Side-chain replacements in a minibinder against a Telluribacter response regulator

The binder covers a surface of the Telluribacter response regulator made up of one helix, the edge strand beside it, and the start of a second helix from much later in the chain. The surface mixes exposed aromatic and aliphatic side chains with several acidic ones. Nothing here was tested in an assay: all structures and all effects on binding are model predictions.

Target sequence: MIKNCLLIDDDIEDNFLFASALQEVAPSMVLDIEDSSVRALKRLQQDHQYCPELIFLDLNMPVLDGKECLVELRKIERFKKVPIIIYSTSSYKKDIVETEQLGSSGYIIKPSGYKEIVAKLREALYSFSGTDTKNTMDAGSI

Starting binder sequence: MTALEEAVERFFRKYGLSERSREPVREQARKSPRDARIAYLHFVAIAANRGRGVRIDPAAIARA

Modelled complex:
Amino acid sequence: MIKNCLLIDDDIEDNFLFASALQEVAPSMVLDIEDSSVRALKRLQQDHQYCPELIFLDLNMPVLDGKECLVELRKIERFKKVPIIIYSTSSYKKDIVETEQLGSSGYIIKPSGYKEIVAKLREALYSFSGTDTKNTMDAGSI
Amino acid sequence: MTALEEAVERFFRKYGLSERSREPVREQARKSPRDARIAYLHFVAIAANRGRGVRIDPAAIARA
């Protein structure tokens, strides 16, 4: 079972929405957020003890965009097989195809609504867990 | 959680955040006061750590 993931995204509102949705879907998961792709890449290159098991990566970021970041992440040996899911507002077919060719493991077009974000994350976590993320997905909330 | 909702509103107004960013707190509040508080703490942690990165650890937040 995946216990931690990393989100690389420079937008504070998207980061908040993502964190909230993830807590709903996988309440035990540790989430790291890096709002700078440059800082994220430096950390992953330098801190060999830091091993996120799943990475969500935005495409539209300043300085080092998501495609450039993806290329650099796949050069790091310990991340050659770690799932990297693109999480972007872009619905351009070119972006979807190109990121797959660069080594992405999936592509989620950022939904506009919170409940849809929850649904997309649930699907993504199910796909990478090898089995149901939770067998009883009743929220259990009172 | 009226007091929590007031804190969220003050914070969102301070940072000029959109209505969609309020929805997670509202949704979690429908489940329980604890879940609403956790959503608020997530937002505070993210905003307070702009430019530095942040770790959201459910075990650590549960103790707060």

In the 64-residue starting design, a loop and the second helix face target E13, D14, L17 and Y114. The third helix crosses target F16 and Q23, and a short strand pairs with target L31 to I33. Each variant is built on, and compared with, the best design so far, called the reference. Replacements always refer to binder positions.

1. S21T changes a serine in the second helix that hydrogen-bonds to target E13 and rests against it. The result is a predicted gain. Threonine keeps both interactions and also reaches target F16, probably because it retains the hydroxyl while adding a methyl group suited to the aromatic ring. This variant becomes the reference.

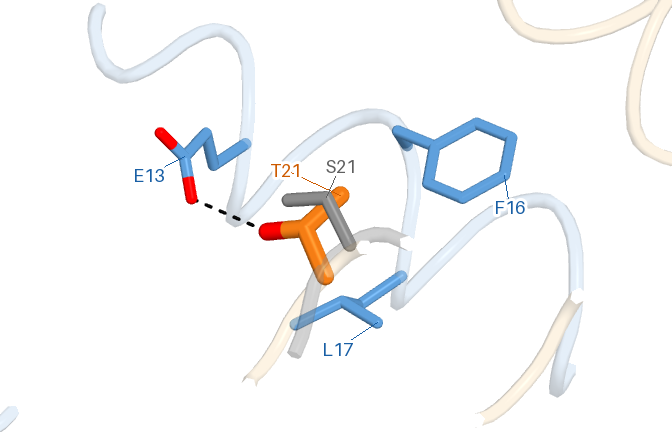
Close-up of S21T with target E13, F16 and L17, showing the old side chain in gray, the new one in orange and the target residues in blue. Throughout, dashed lines are the polar contacts of just the one model drawn; a bond that most other predictions lack is treated as absent in the text.

2. P24Q/G51E replaces a second-helix proline that lies against target Y114 and a loop glycine whose backbone hydrogen-bonds to target D35 and R39. The predicted loss is large. The model cannot place the binder reliably, so no new contacts can be described. Glutamine removes a compact nonpolar ring, and glutamate puts a charged side chain where there was none. Either could be responsible, and neither is kept.

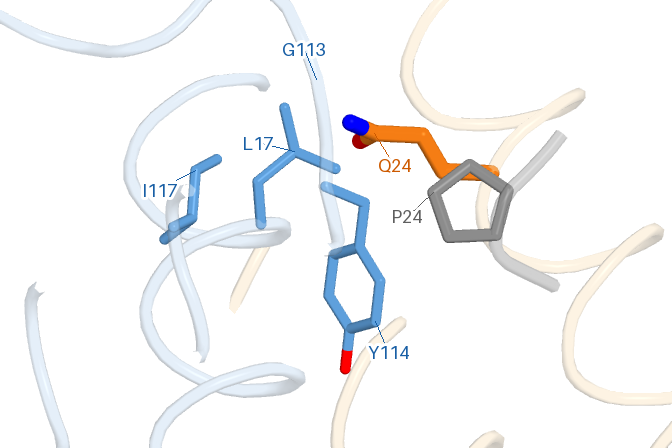
P24Q with target L17, G113, Y114 and I117, with the variant laid onto the earlier design's pose.

3. S18H/G51M alters the same glycine together with a loop serine that hydrogen-bonds to target E13 through both backbone and side chain. This variant is predicted to bind far more weakly, and its placement is again uncertain. Histidine may be too bulky to reproduce the serine's bond, or the loop at position 51 may need glycine's backbone freedom. Both variants that replace G51 carry a second change, so its role remains unresolved.

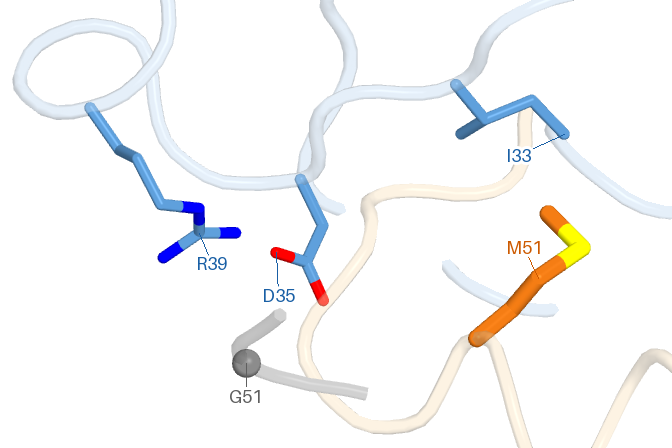
G51M with target I33, D35 and R39, with the variant superposed on the earlier design's pose.

4. V54P falls in the binder's strand, where valine touches target I33 and forms a backbone hydrogen bond with it. The replacement is expected to hurt greatly, and no dependable binding mode emerges. Proline lacks an amide hydrogen and restricts the backbone, so it probably disrupts the pairing of the two strands.

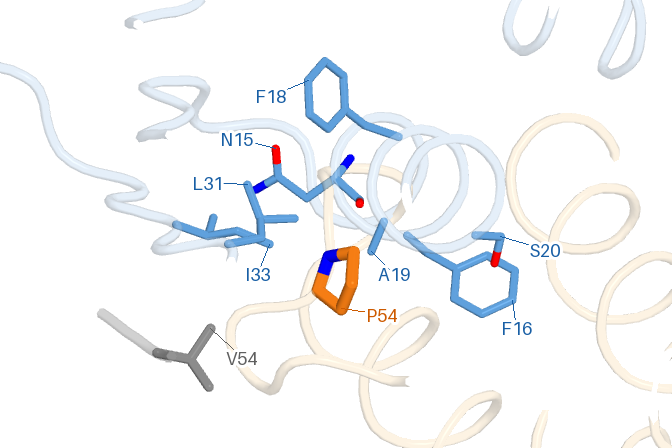
V54P with target N15, F16, F18, A19, S20, L31 and I33, with the variant overlaid on the earlier design's pose.

5. V25L/H42T replaces a second-helix valine touching target F16 and a third-helix histidine touching target Q23. Together they give a large predicted gain. T42 stays against Q23 and adds a hydrogen bond to it, while L25 has no persistent target contact. Binder I46 loses contact with target I12, and binder I56 no longer rests against target L31. A small hydroxyl side chain may suit the glutamine's amide, and leucine may improve the binder's own core, but the two effects cannot be separated. Both replacements enter the reference.

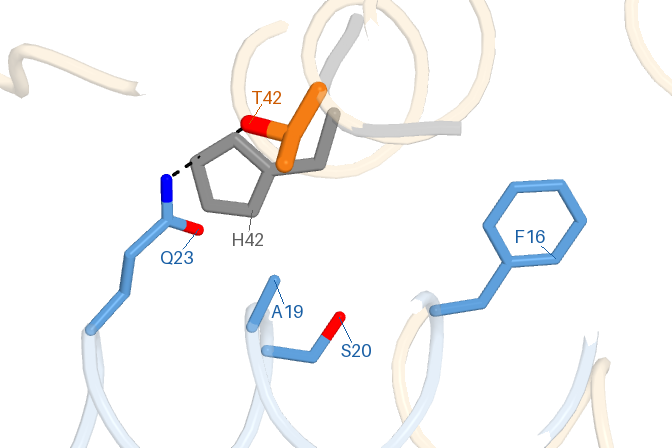
H42T beside target F16, A19, S20 and Q23.

6. E23L/P24K changes neighbors in the second helix: E23 touches target Y114, and P24 sits among target L17, S20 and Y114. A large loss is predicted. L23 makes no lasting contact, and K24 keeps L17 and Y114 but loses S20. Binder F11 and L17 also part from target F16, although binder I46 regains target I12. A long, charged lysine may fit this largely nonpolar site poorly, but the leucine could contribute too.

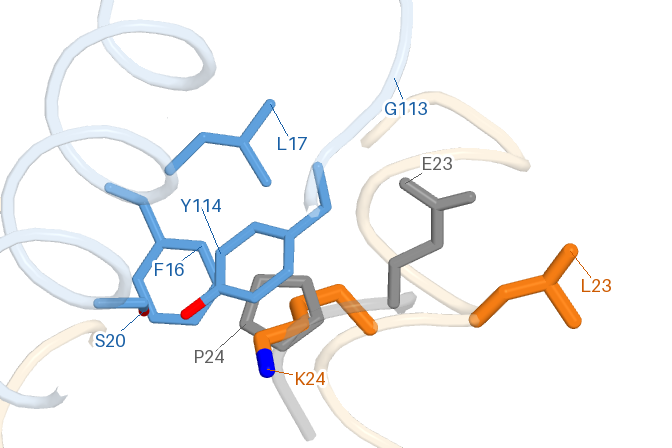
P24K and E23L with target F16, L17, S20, G113 and Y114.

7. A59E replaces a fourth-helix alanine that has no regular contact with the target. The variant is predicted to bind more tightly. The glutamate has no regular contact either, so the contacts do not explain the gain; an effect on the binder's own helix is possible. E59 is carried forward.

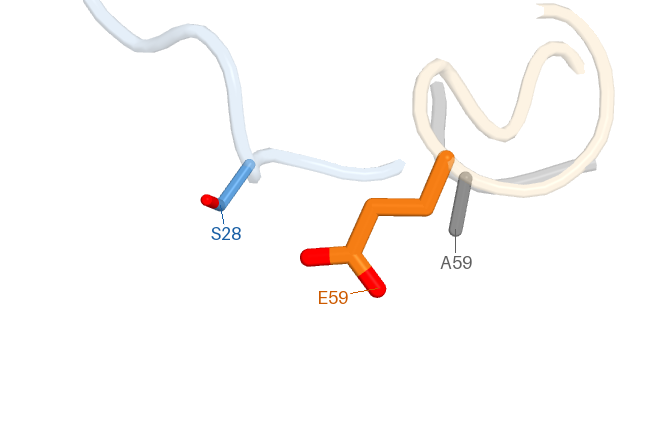
A59E near target S28.

8. L17V/P58L changes a loop leucine resting on target E13 and F16 and a fourth-helix proline resting on target P27. The pair is expected to hurt substantially. V17 only grazes its two partners. L58 spreads over target L22, Q23, P27 and M29 and forms a backbone hydrogen bond with M29, while binder E59 forms one with target P27. At the other end of the interface, binder E23 and E27 leave target Y114, and binder P24 leaves target S20. The new contacts may come at the price of a shifted binder, though the shortened side chain at position 17 could matter as much.

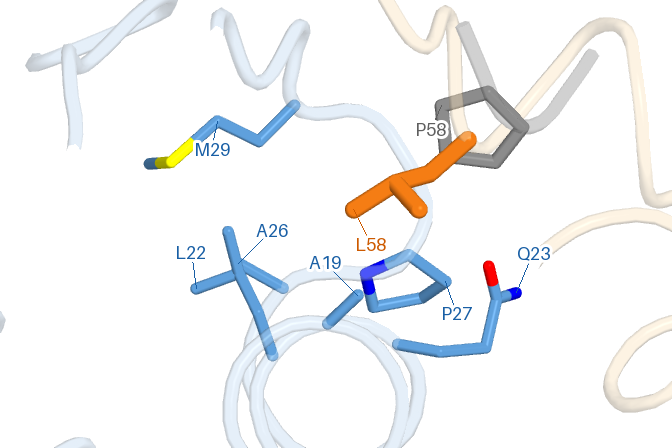
P58L among target A19, L22, Q23, A26, P27 and M29.

9. P58H replaces the proline next to target P27 on its own. The predicted loss is large. Histidine hydrogen-bonds to the backbone of target A19 and touches target L22 and Q23, but binder E23 loses target Y114 and binder P24 loses target L17 and S20. In this reference, seating the larger residue seems to disturb the distant contacts of the second helix.

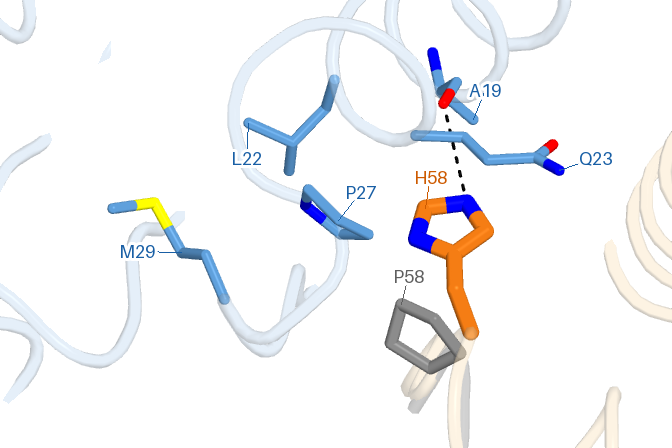
P58H among target A19, L22, Q23, P27 and M29.

10. F43Y adds a hydroxyl to a third-helix ring that lies against target F16. Predicted binding is essentially unchanged. Tyrosine keeps that contact, while binder T21 touches target E13 without its hydrogen bond. Either aromatic ring appears to serve here, and the reference retains F43.

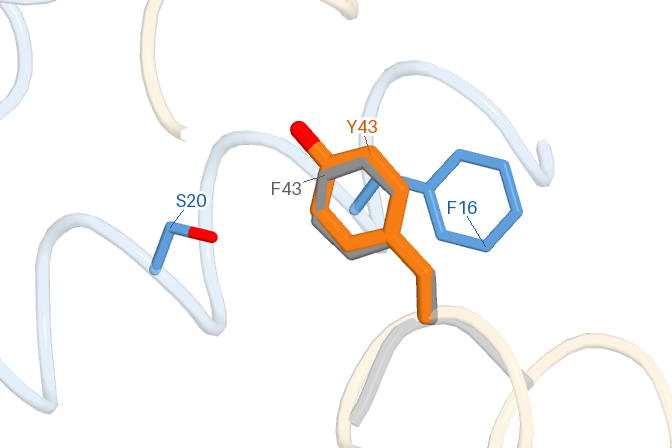
F43Y with target F16 and S20.

11. V54A shortens the strand residue that both touches target I33 and pairs with its backbone. Binding is predicted to be much weaker. Alanine keeps the backbone bond but loses the side-chain contact. Binder R50 gains interactions with target D10 and D35, whereas binder E23 and E27 leave target Y114 and the salt bridge from E27 to target K115 breaks. These distant changes suggest that the loss reflects how the whole binder settles in this background, beyond the missing methyl groups.

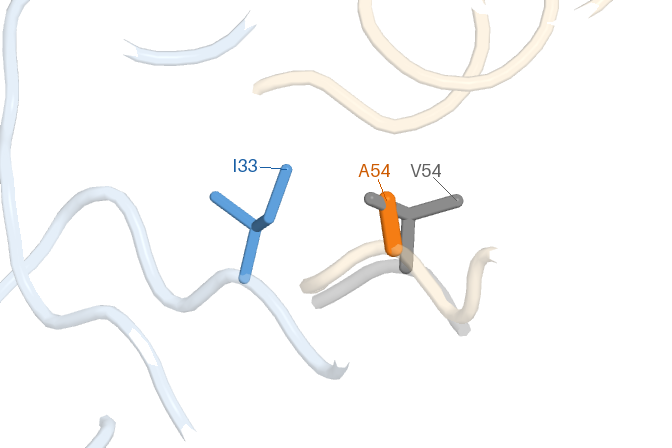
V54A opposite target I33.

12. A47N replaces a third-helix alanine that just brushes target I12 and F16. It brings a large predicted loss. Asparagine contacts I12, and binder L25 and T42 now reach F16, but binder F11 and L17 lose that ring and binder E27 loses target Y114. A larger, polar group probably suits this nonpolar spot poorly and rearranges the residues around F16.

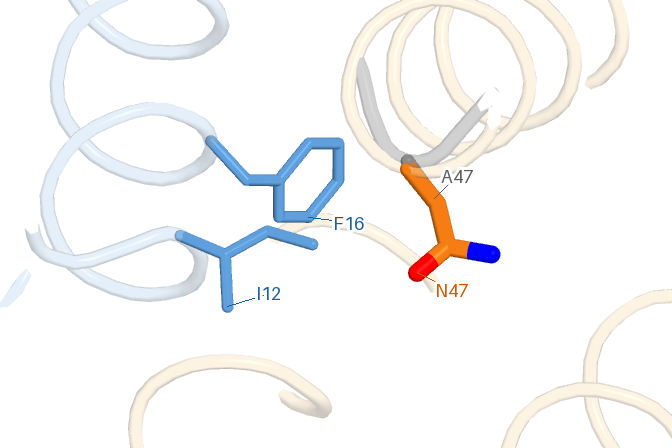
A47N next to target I12 and F16.

13. P24N changes only the proline nestled among target L17, S20 and Y114. It is expected to hurt badly. Like lysine in variant 6, asparagine keeps L17 and Y114 but loses S20, and binder F11 and L17 again separate from target F16. Binder E23 also leaves Y114. All three polar replacements at position 24 accompany large predicted losses, and this isolated one suggests that proline's ring, or the helix shape it imposes, matters in itself.

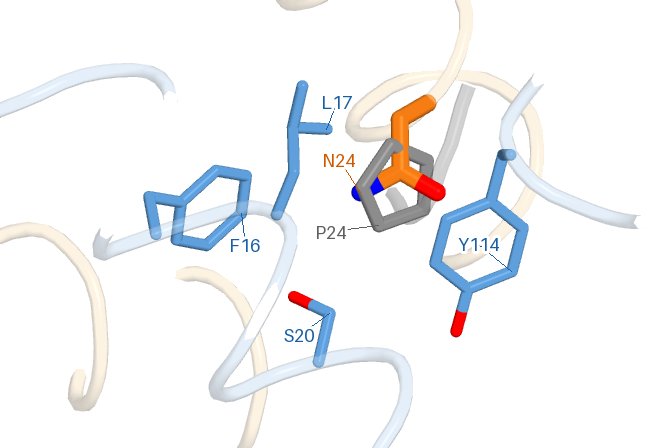
P24N with target F16, L17, S20 and Y114.

14. S18A removes the hydroxyl from the loop serine that bonds to target E13 through both side chain and backbone. The variant is predicted to bind much more weakly. Only the backbone bond survives, and added contacts from binder T21 to E13 and from binder I46 to target I12 do not compensate. The carboxylate of E13 apparently favors a small hydrogen-bond donor here, which is also consistent with variant 3.

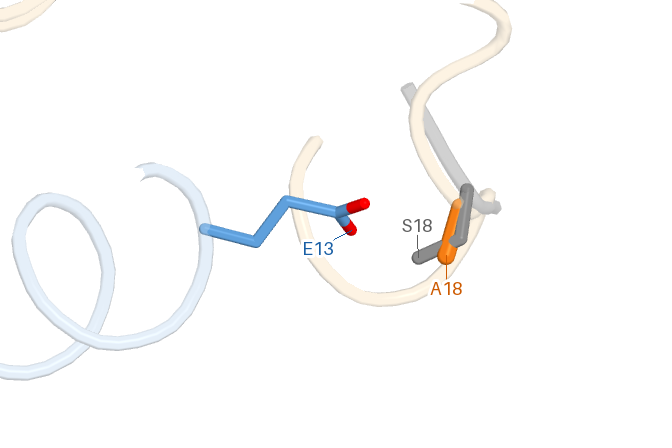
S18A beside target E13.

15. I56V trims a strand residue whose backbone hydrogen-bonds to target L31. The outcome is a predicted loss. The backbone bond persists and binder E59 gains a hydrogen bond to target S28, but binder T42 loses its bond to target Q23 and binder P58 leaves target P27. The isoleucine side chain may act indirectly, by holding these neighboring parts of the binder in position.

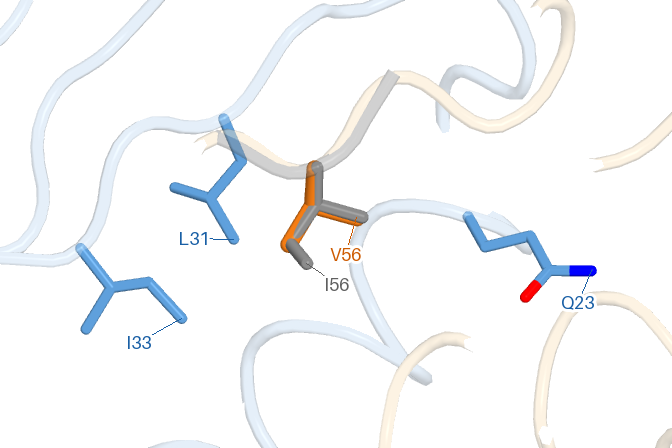
I56V with target Q23, L31 and I33.

16. V54A/P58H combines the replacements of variants 11 and 9, at the valine paired with target I33 and the proline touching target P27. Predicted binding is about the same as for the reference, although each replacement alone gives a large predicted loss. A54 keeps only its backbone bond, and H58 again engages target A19, L22 and Q23. Binder D35 and I38 reach target Q23 while binder T42 loses its hydrogen bond there, and this time the contacts with target Y114 survive. The smaller residue may let the binder accommodate the larger one without displacing the second helix, though the contacts do not establish this. The reference stays as it is.

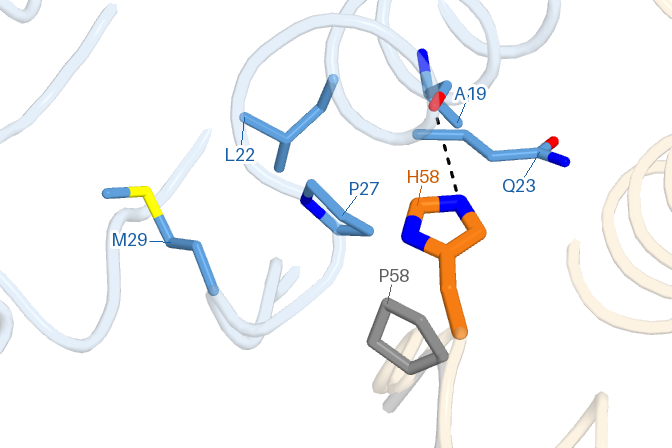
P58H, from V54A/P58H, with target A19, L22, Q23, P27 and M29.

17. E23M replaces a second-helix glutamate that, in the current reference, lies against target Y114 and hydrogen-bonds to its backbone. The change is expected to hurt. Methionine makes no sustained target contact, and binder F11 and L17 lose target F16 while binder L25 gains it. Like leucine in variant 6, methionine has no carboxylate to accept the backbone hydrogen bond, which probably explains why it does not stay at Y114.

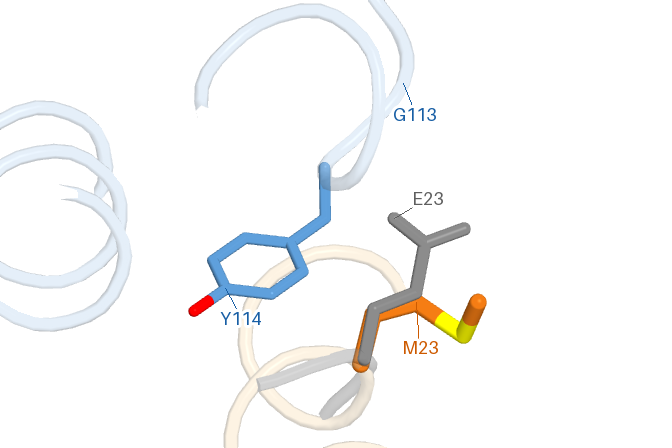
E23M near target G113 and Y114.

The best design overall is variant 7, which carries S21T/V25L/H42T/A59E. It shows a large predicted gain over the starting design, and its interface is modelled with confidence.

Final binder sequence: MTALEEAVERFFRKYGLSERTREPLREQARKSPRDARIAYLTFVAIAANRGRGVRIDPEAIARA

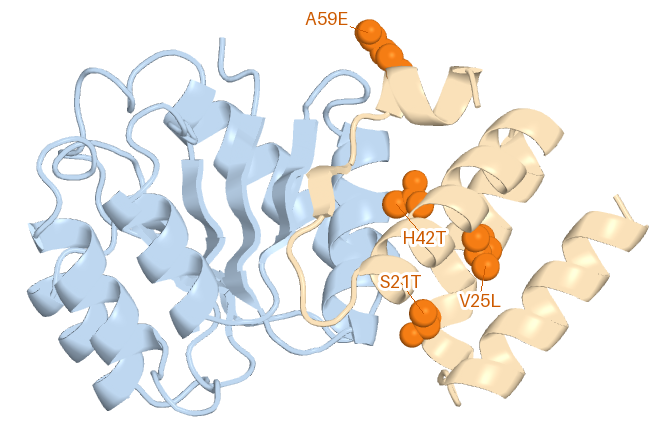
The whole final complex, with the target in pale blue, the binder in pale orange and the side chains that differ from the start as orange spheres.

The predictions favor a binder that holds target E13, F16 and Y114 together while pairing with the edge strand. Target E13 is best met by small hydroxyl side chains, serine at binder position 18 and threonine at 21. Target F16 is surrounded by the nonpolar binder residues F11, L17, F43 and I46, with tyrosine tolerated at 43 and alanine preferred to asparagine at 47. Around target Y114, the model favors proline at binder position 24 and glutamate at 23, with binder E27 forming a salt bridge to target K115. Threonine at 42, facing target Q23, is favored together with leucine at 25, and glutamate at 59 is favored for reasons the contacts do not reveal.

Along the strand, the predictions favor intact backbone pairing with target L31 and I33, isoleucine at binder position 56, and either V54 with P58 or A54 with H58, rather than one of those changes alone. Glycine is the cautious choice at 51, although it is never replaced in isolation. The changes to avoid are proline at 54, polar residues at 24, nonpolar residues at 23 and removal of the hydroxyl at 18. New contacts at one edge are not expected to help when they cost the binder its hold on target F16 or Y114.